Client: A tryptophan lies in a loop of my target, the DUF1425 domain-containing protein from Candidatus Accumulibacter.

The target sequence is MIVLSTLSVAAPASGLISSKVELTTSDDNVQVTDLRAVQSDRLLRVQAELTNFSPYNQQVYYRFRWLDKNGFTVWDDEPWKPMIVYGSQRQIINVSPPSLFATDFRLVLHSSRR

My starting minibinder, 68 residues long, is MRMSRLQREYYRNFRRFFRRYMRRLRRKLRRASRSGGRRSRSRREYREEVEYFREWYREEIEEFLRRA

A model of the two together, with the target as the first chain:
């Protein structure tokens, strides 16, 4: 029995968020609540929505790991970018990779509670 | 206290990142050019990569400074 499925470019379903997010802390207050990627004309564009579920402002740091078509890391030492996600609000991140070889990504998120 | 210390540190680190990876890309382009004439696809791809990375960096810096 053969299952054949052709995968087209589509907005990622929310069930794929955890497979693309790497957390370096166990902070539950700021979470990735939407994650979309589109590849058009060999240009990858990524949009992530971070939501702060607490009433308090939260300092977060994020960076991206970019992967090539073989799953190998292309760029993995991007500096941590600081961002404040205000209490009970959401923040949008829009990025493109620094490399035309990148076709996939991982969002690395660190949230400082203390 | 706005974007001061943390954002200035990010800016410095981002510039170092750019210089390091530009050097790496230029090294790869030199190696592809020295491979001599078989196929110029690798040379063309790295040349395109250098130009794309330079423009990407310019746009990222402009966006960063706009939000500062």

How does it sit?

Consultant: Every structure and outcome here is a model's prediction, with no laboratory measurement behind it. The binder's first helix runs along the target from that tryptophan, W75, to P82. Its second helix mainly covers target residues S96 to F101.

Client: The first round substitutes L25N+S35R in the binder. What happens?

Consultant: It ranks far lower than the start. Neither position holds a steady target contact before or after, so contacts don't explain it. Asparagine is a poorer helix former than leucine, which may matter.

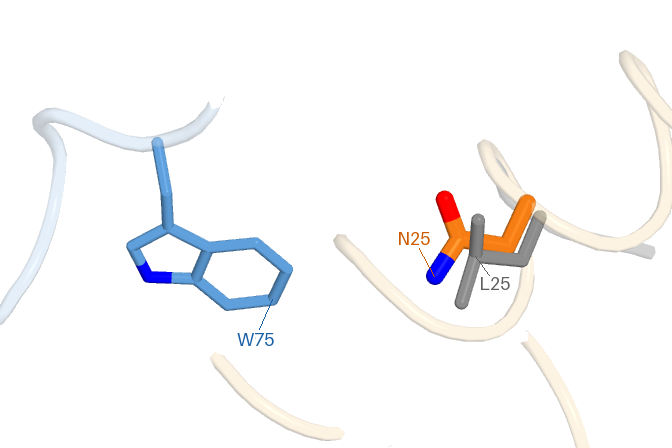
L25N near target W75, with the old side chain gray, the new one orange and the target blue. Dashes in these pictures mark polar contacts in a single prediction; the description keeps to bonds found in a majority of the models.

Client: What about F14V+R20M+Y52H+F53K?

Consultant: Predicted affinity is much lower. Binder M20 cannot keep arginine's salt bridge to target D77, H52 loses target L43, and K53 brings a charge against target W75 and P98. New contacts elsewhere apparently don't compensate.

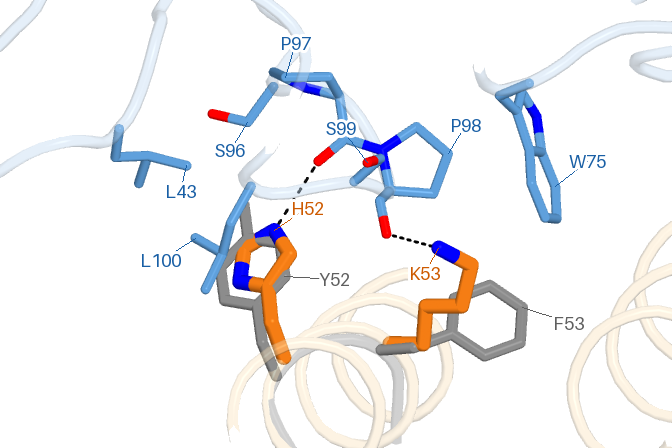
Y52H and F53K with target L43, W75 and S96 to L100.

Client: And Y10H+F17H+R20H+F53Y?

Consultant: That is far less likely to bind, by the model, which cannot place it reliably. Binder Y10 and F17 originally cover target D77 to P82 between them. Smaller, more polar histidines may cover that stretch poorly, and the salt bridge to D77 is also at risk.

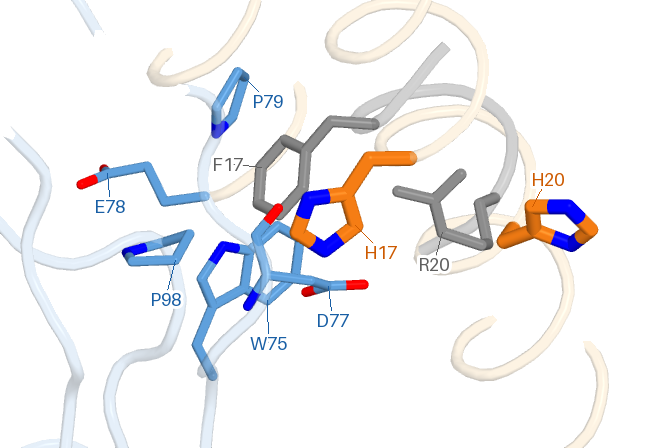
F17H and R20H with target W75, D77, E78, P79 and P98.

Client: How does L6I+Y10D+E49L+Y52L fare?

Consultant: It underperforms badly in silico, with no trustworthy placement. Leucine cannot make binder E49's hydrogen bonds to target S99 and the L100 backbone, or Y52's to the P97 backbone. The ring lying against target P79 to P82 goes too.

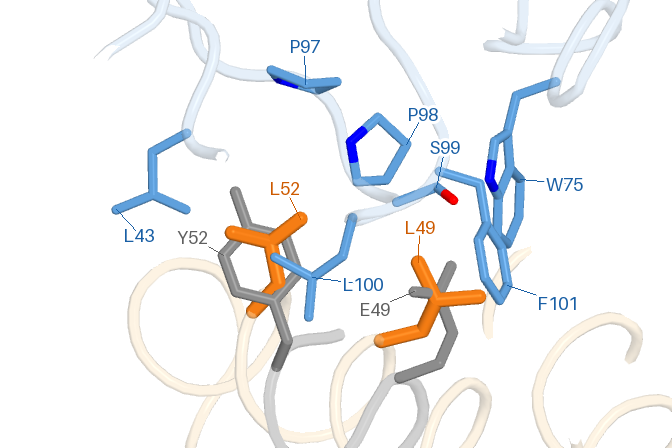
Y52L and E49L overlaid on the starting pose, with target L43, W75 and P97 to F101.

Client: Suppose we take Y21W+Y52I?

Consultant: It ranks lower. Binder W21 keeps target W75 and adds V74, but I52 gives up target S99 and the hydrogen bond to P97. Binder W56 also lets go of P97. Hydrophobic bulk alone may be insufficient at 52.

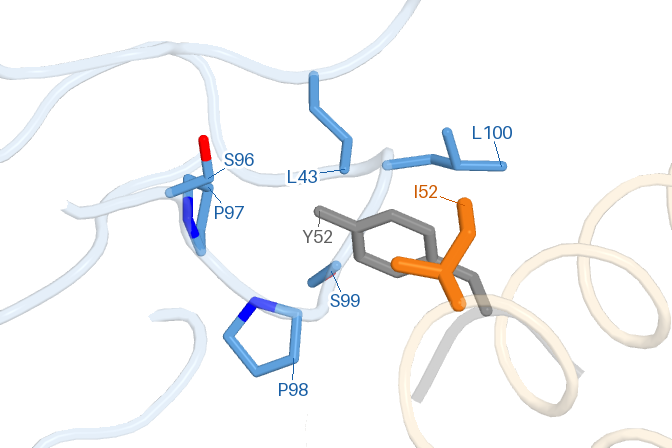
Y52I with target L43 and S96 to L100.

Client: What does Y10F+Y46R+E48K+F53Y do?

Consultant: It is predicted to impair binding severely, and its position on the target is uncertain. Binder position 10 loses only a hydroxyl, while 46 trades a ring against target F101 for a charge. Positive residues at 46 and 48 might also be unwelcome near target R42.

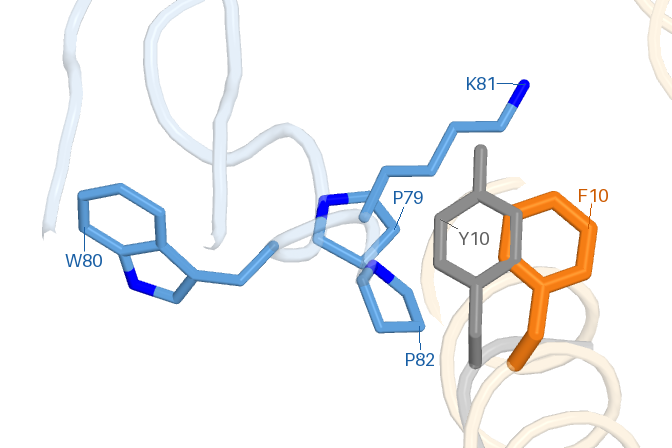
Y10F overlaid on the starting pose, with target P79 to P82.

Client: And F14E+F17E+E48Y+Y52Q?

Consultant: By the model, binding is much less likely, and no dependable arrangement emerges. Glutamates replace the binder rings against target P79, next to acidic D77 and E78, so repulsion is plausible. Binder position 52 loses its ring as well.

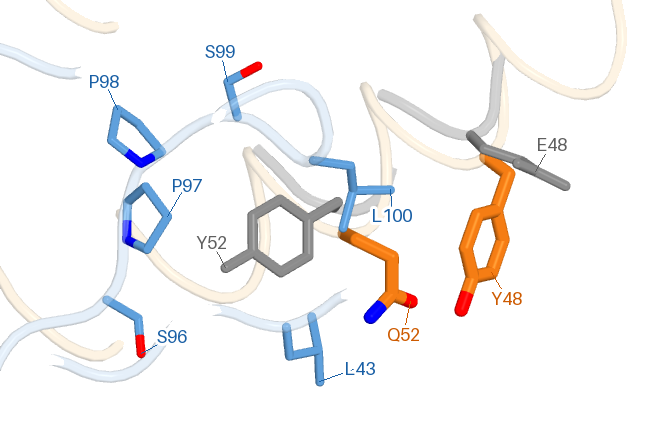
Y52Q and E48Y overlaid on the starting pose, with target L43 and S96 to L100.

Client: Where does R20H+Y21F land?

Consultant: Predicted affinity is lower. Binder F21 keeps target W75 and reaches D76, but H20 loses the salt bridge to target D77. Histidine is shorter and mostly uncharged, which makes it a suspect, though the missing tyrosine hydroxyl could also count.

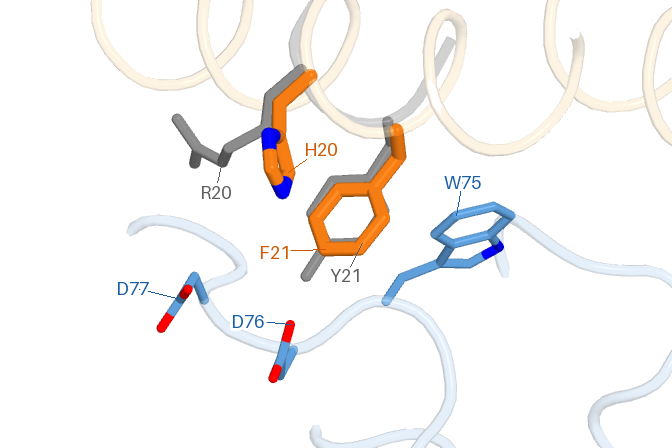
Y21F and R20H with target W75, D76 and D77.

Client: What about L6A+R67E?

Consultant: It outperforms the start in silico and becomes the current lead. Binder A6 keeps target P82 and adds Y61, and binder E60 gains a salt bridge to target K81. A small side chain may let the helix settle closer. Position 67 makes no steady contact either way, but its charge reversal could contribute.

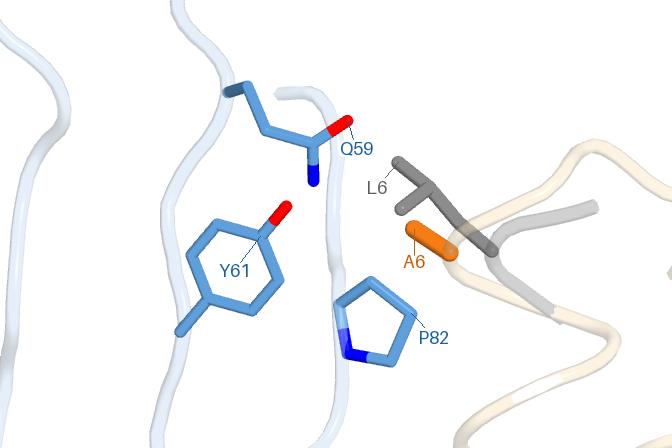
L6A with target Q59, Y61 and P82.

Client: On that lead, how is F17A+L29F+S40G+E60Q?

Consultant: It ranks about level, so the current lead stays. Binder A17 loses target E78 and P79, and Q60 loses the bridge to K81. Meanwhile binder F14 reaches target W75 and Y21 reaches V74, so neighbors may be making up the difference.

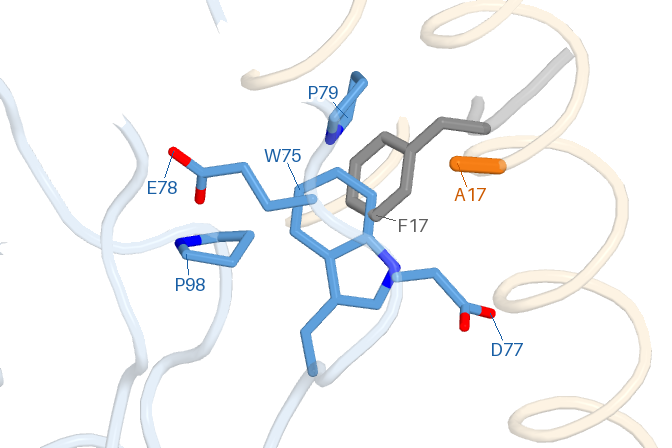
F17A with target W75, D77, E78, P79 and P98.

Client: And Q7G+F14N+E45F+E49K?

Consultant: This ranks far lower, and the model cannot settle where it sits. Lysine cannot accept hydrogen bonds as binder E49 can around target S99 and L100. Asparagine makes the contact with target P79 polar, and glycine may loosen the first helix.

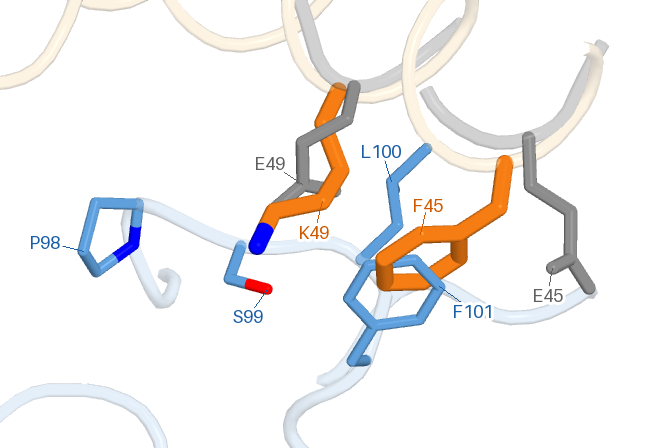
E49K and E45F overlaid on the current lead's pose, with target P98 to F101.

Client: What comes of Y10R+E49D?

Consultant: Predicted affinity falls sharply. Binder D49 preserves glutamate's contacts, whereas R10 keeps only target P82, losing P79, W80 and K81. Binder A6 comes away from the target too. That points toward the lost tyrosine, whose flat ring suits prolines, without clearing E49D.

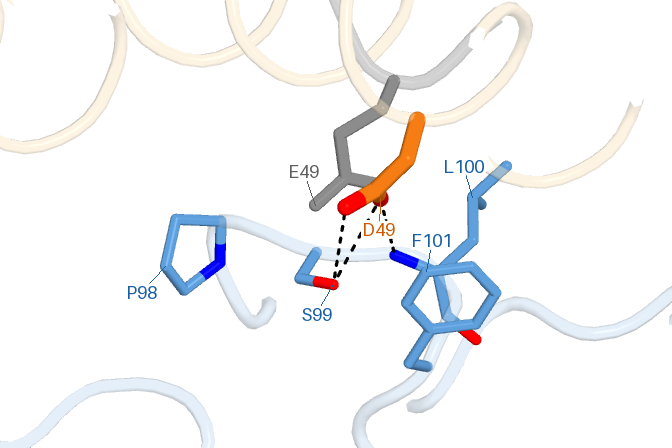
E49D with target P98 to F101.

Client: How about Y52T+W56L?

Consultant: It is much less likely to bind, by the model. Binder T52 only grazes the target, and L56 loses tryptophan's hydrogen bond to the target S96 backbone. The first helix also loses some hold on target P79 and Y61, suggesting that these large rings help position the whole binder.

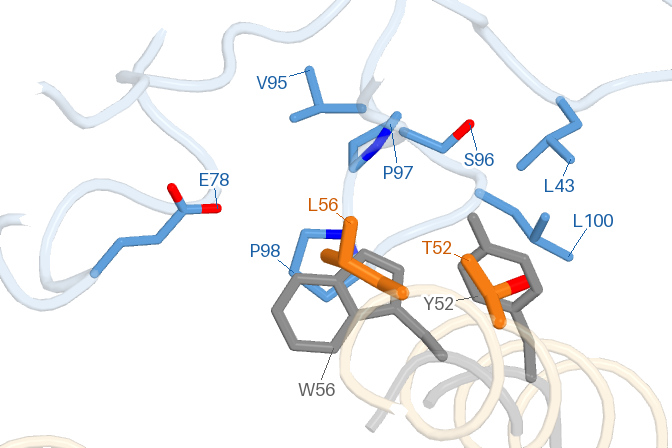
Y52T and W56L with target L43, E78, V95 to P98 and L100.

Client: And A6N+E60D?

Consultant: It underperforms by a wide margin in silico. Binder N6 gains a hydrogen bond to target Y61, while the shorter D60 loses target K81. That bridge also went with E60Q at no evident cost, so I suspect asparagine fits position 6 poorly.

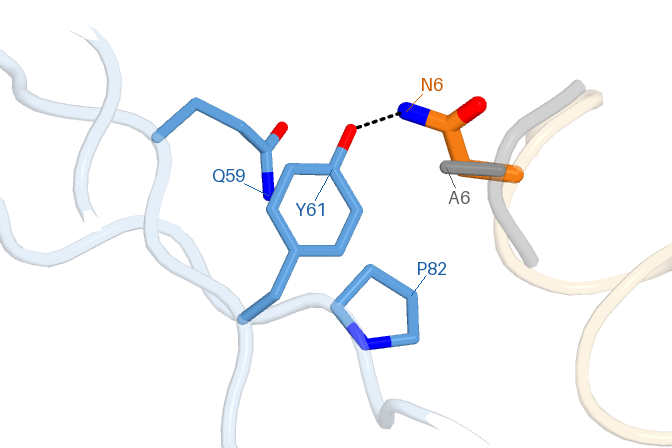
A6N with target Q59, Y61 and P82.

Client: What does N13H+Y46V give?

Consultant: It is predicted to impair binding. Binder H13 still meets target P79, but V46 no longer reaches target F101. Binder E45 loses F101 too, and E49 loses S99. The tyrosine ring may steady that end of the interface.

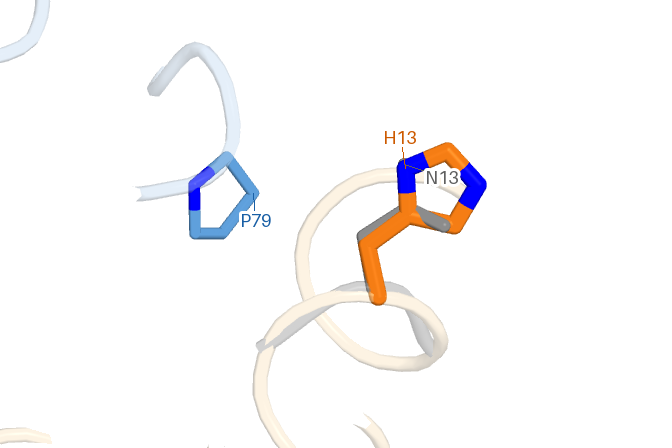
N13H with target P79.

Client: What about F14L+R24L+E45I+F53L?

Consultant: Predicted affinity is higher, and this becomes the current lead. Binder L24 and L25 now rest against target W75, I45 gives target F101 a nonpolar partner, and E49 adds a hydrogen bond to the F101 backbone. Binder L14 keeps target P79, while L53 only brushes P98. Better nonpolar matching is plausible, but no single substitution can claim the gain.

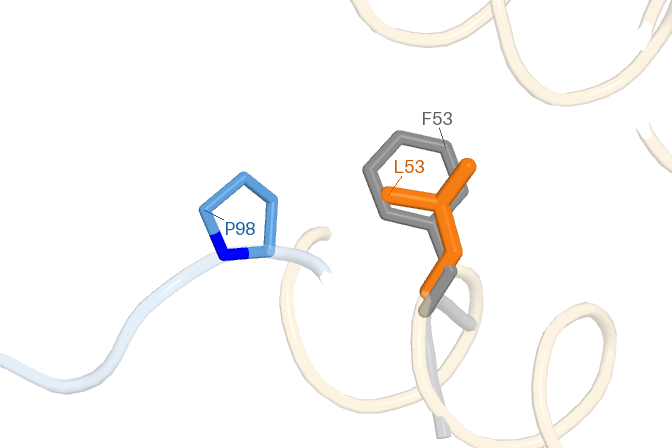
F53L with target P98.

Client: From there, N13D+E60T?

Consultant: The ranking hardly moves, and the current lead stands. Binder D13 keeps target P79, and W56 gains a hydrogen bond to the P97 backbone. T60 loses target K81, again suggesting that this salt bridge is dispensable.

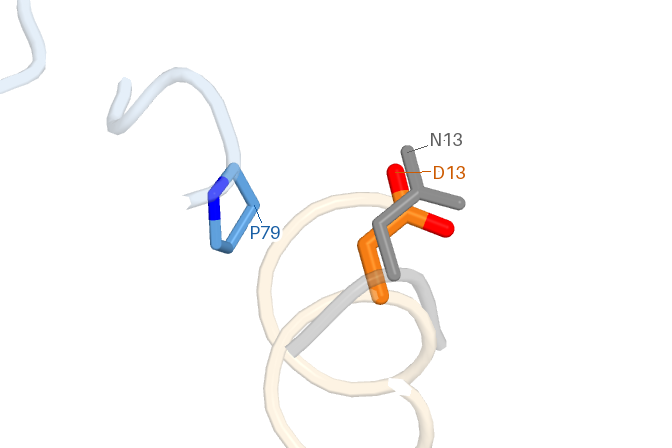
N13D with target P79.

Client: And L24R+I61M?

Consultant: Predicted affinity is essentially unchanged, so neither is kept. Restoring arginine at binder 24 removes its contact with target W75, and binder 61 has no steady contact either way. Leucine at 24 therefore seems unlikely to explain the earlier gain alone.

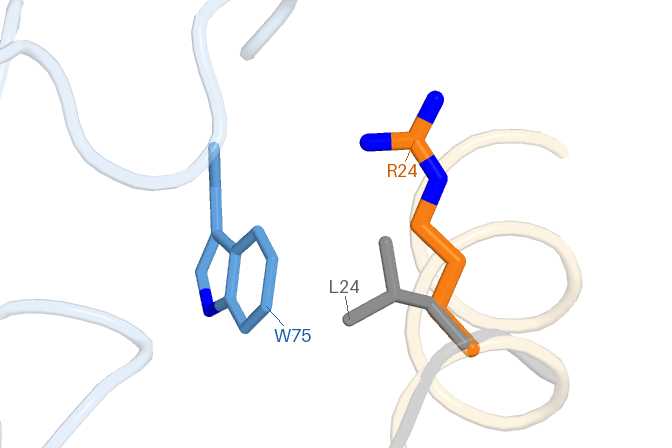
L24R with target W75.

Client: How does F17A+L24R do?

Consultant: It performs about the same in silico and is not carried forward. Binder A17 keeps target W75 and D77 but loses E78, P79 and P98, while R24 and L25 leave W75. Binder R20, Y21 and L53 pick up contacts, perhaps compensating. Alanine again appears tolerable at 17.

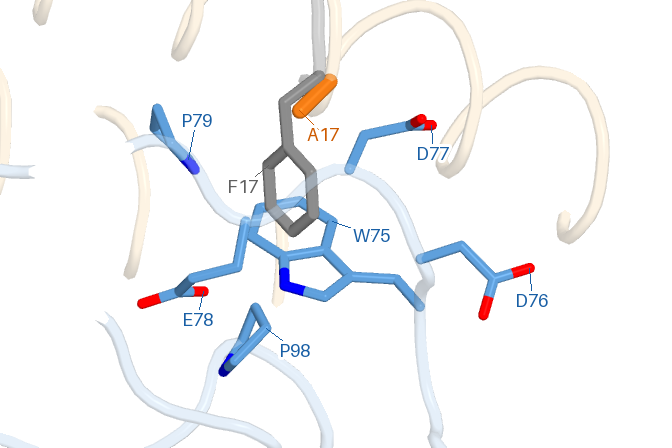
F17A with target W75 to P79 and P98.

Client: Which design comes out best overall?

Consultant: The one carrying L6A+F14L+R24L+E45I+F53L+R67E. It ranks higher than the start, and the model is confident of its interface.

Its sequence is MRMSRAQREYYRNLRRFFRRYMRLLRRKLRRASRSGGRRSRSRRIYREEVEYLREWYREEIEEFLREA

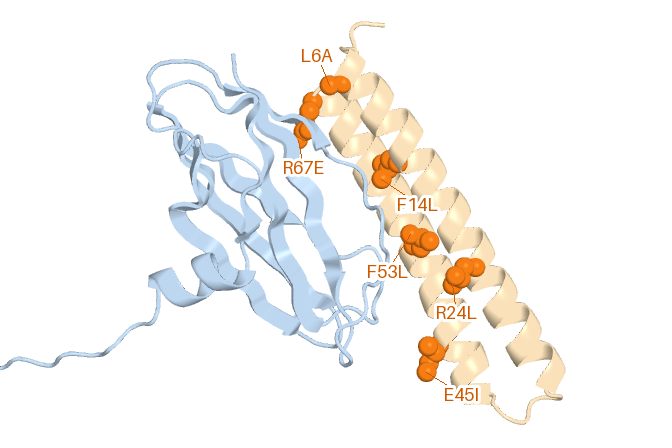
The final complex, with the target pale blue, the binder pale orange and side chains that differ from the start as orange spheres.

Client: So what does this target want from a binder?

Consultant: The predictions favor aromatic rings against its proline-rich loops: binder Y10 over target P79 to P82, and Y52 and W56 around P97 and P98, where they also hydrogen bond to the backbone. At target S99 to F101, they favor binder E49 for hydrogen bonds, with Y46 and I45 against F101. Along the first helix, they favor a small residue at 6, leucine or phenylalanine at 14, tyrosine at 21 beside target W75, and arginine at 20 opposite D77. Leucine serves at 53, and binder positions 13, 17, 24 and 60 look more forgiving.

They argue against shrinking the rings at binder 10, 46, 52 and 56, putting polar residues at 6 or 14, or removing the acid at 49. Because every round combines substitutions, these preferences remain inferences.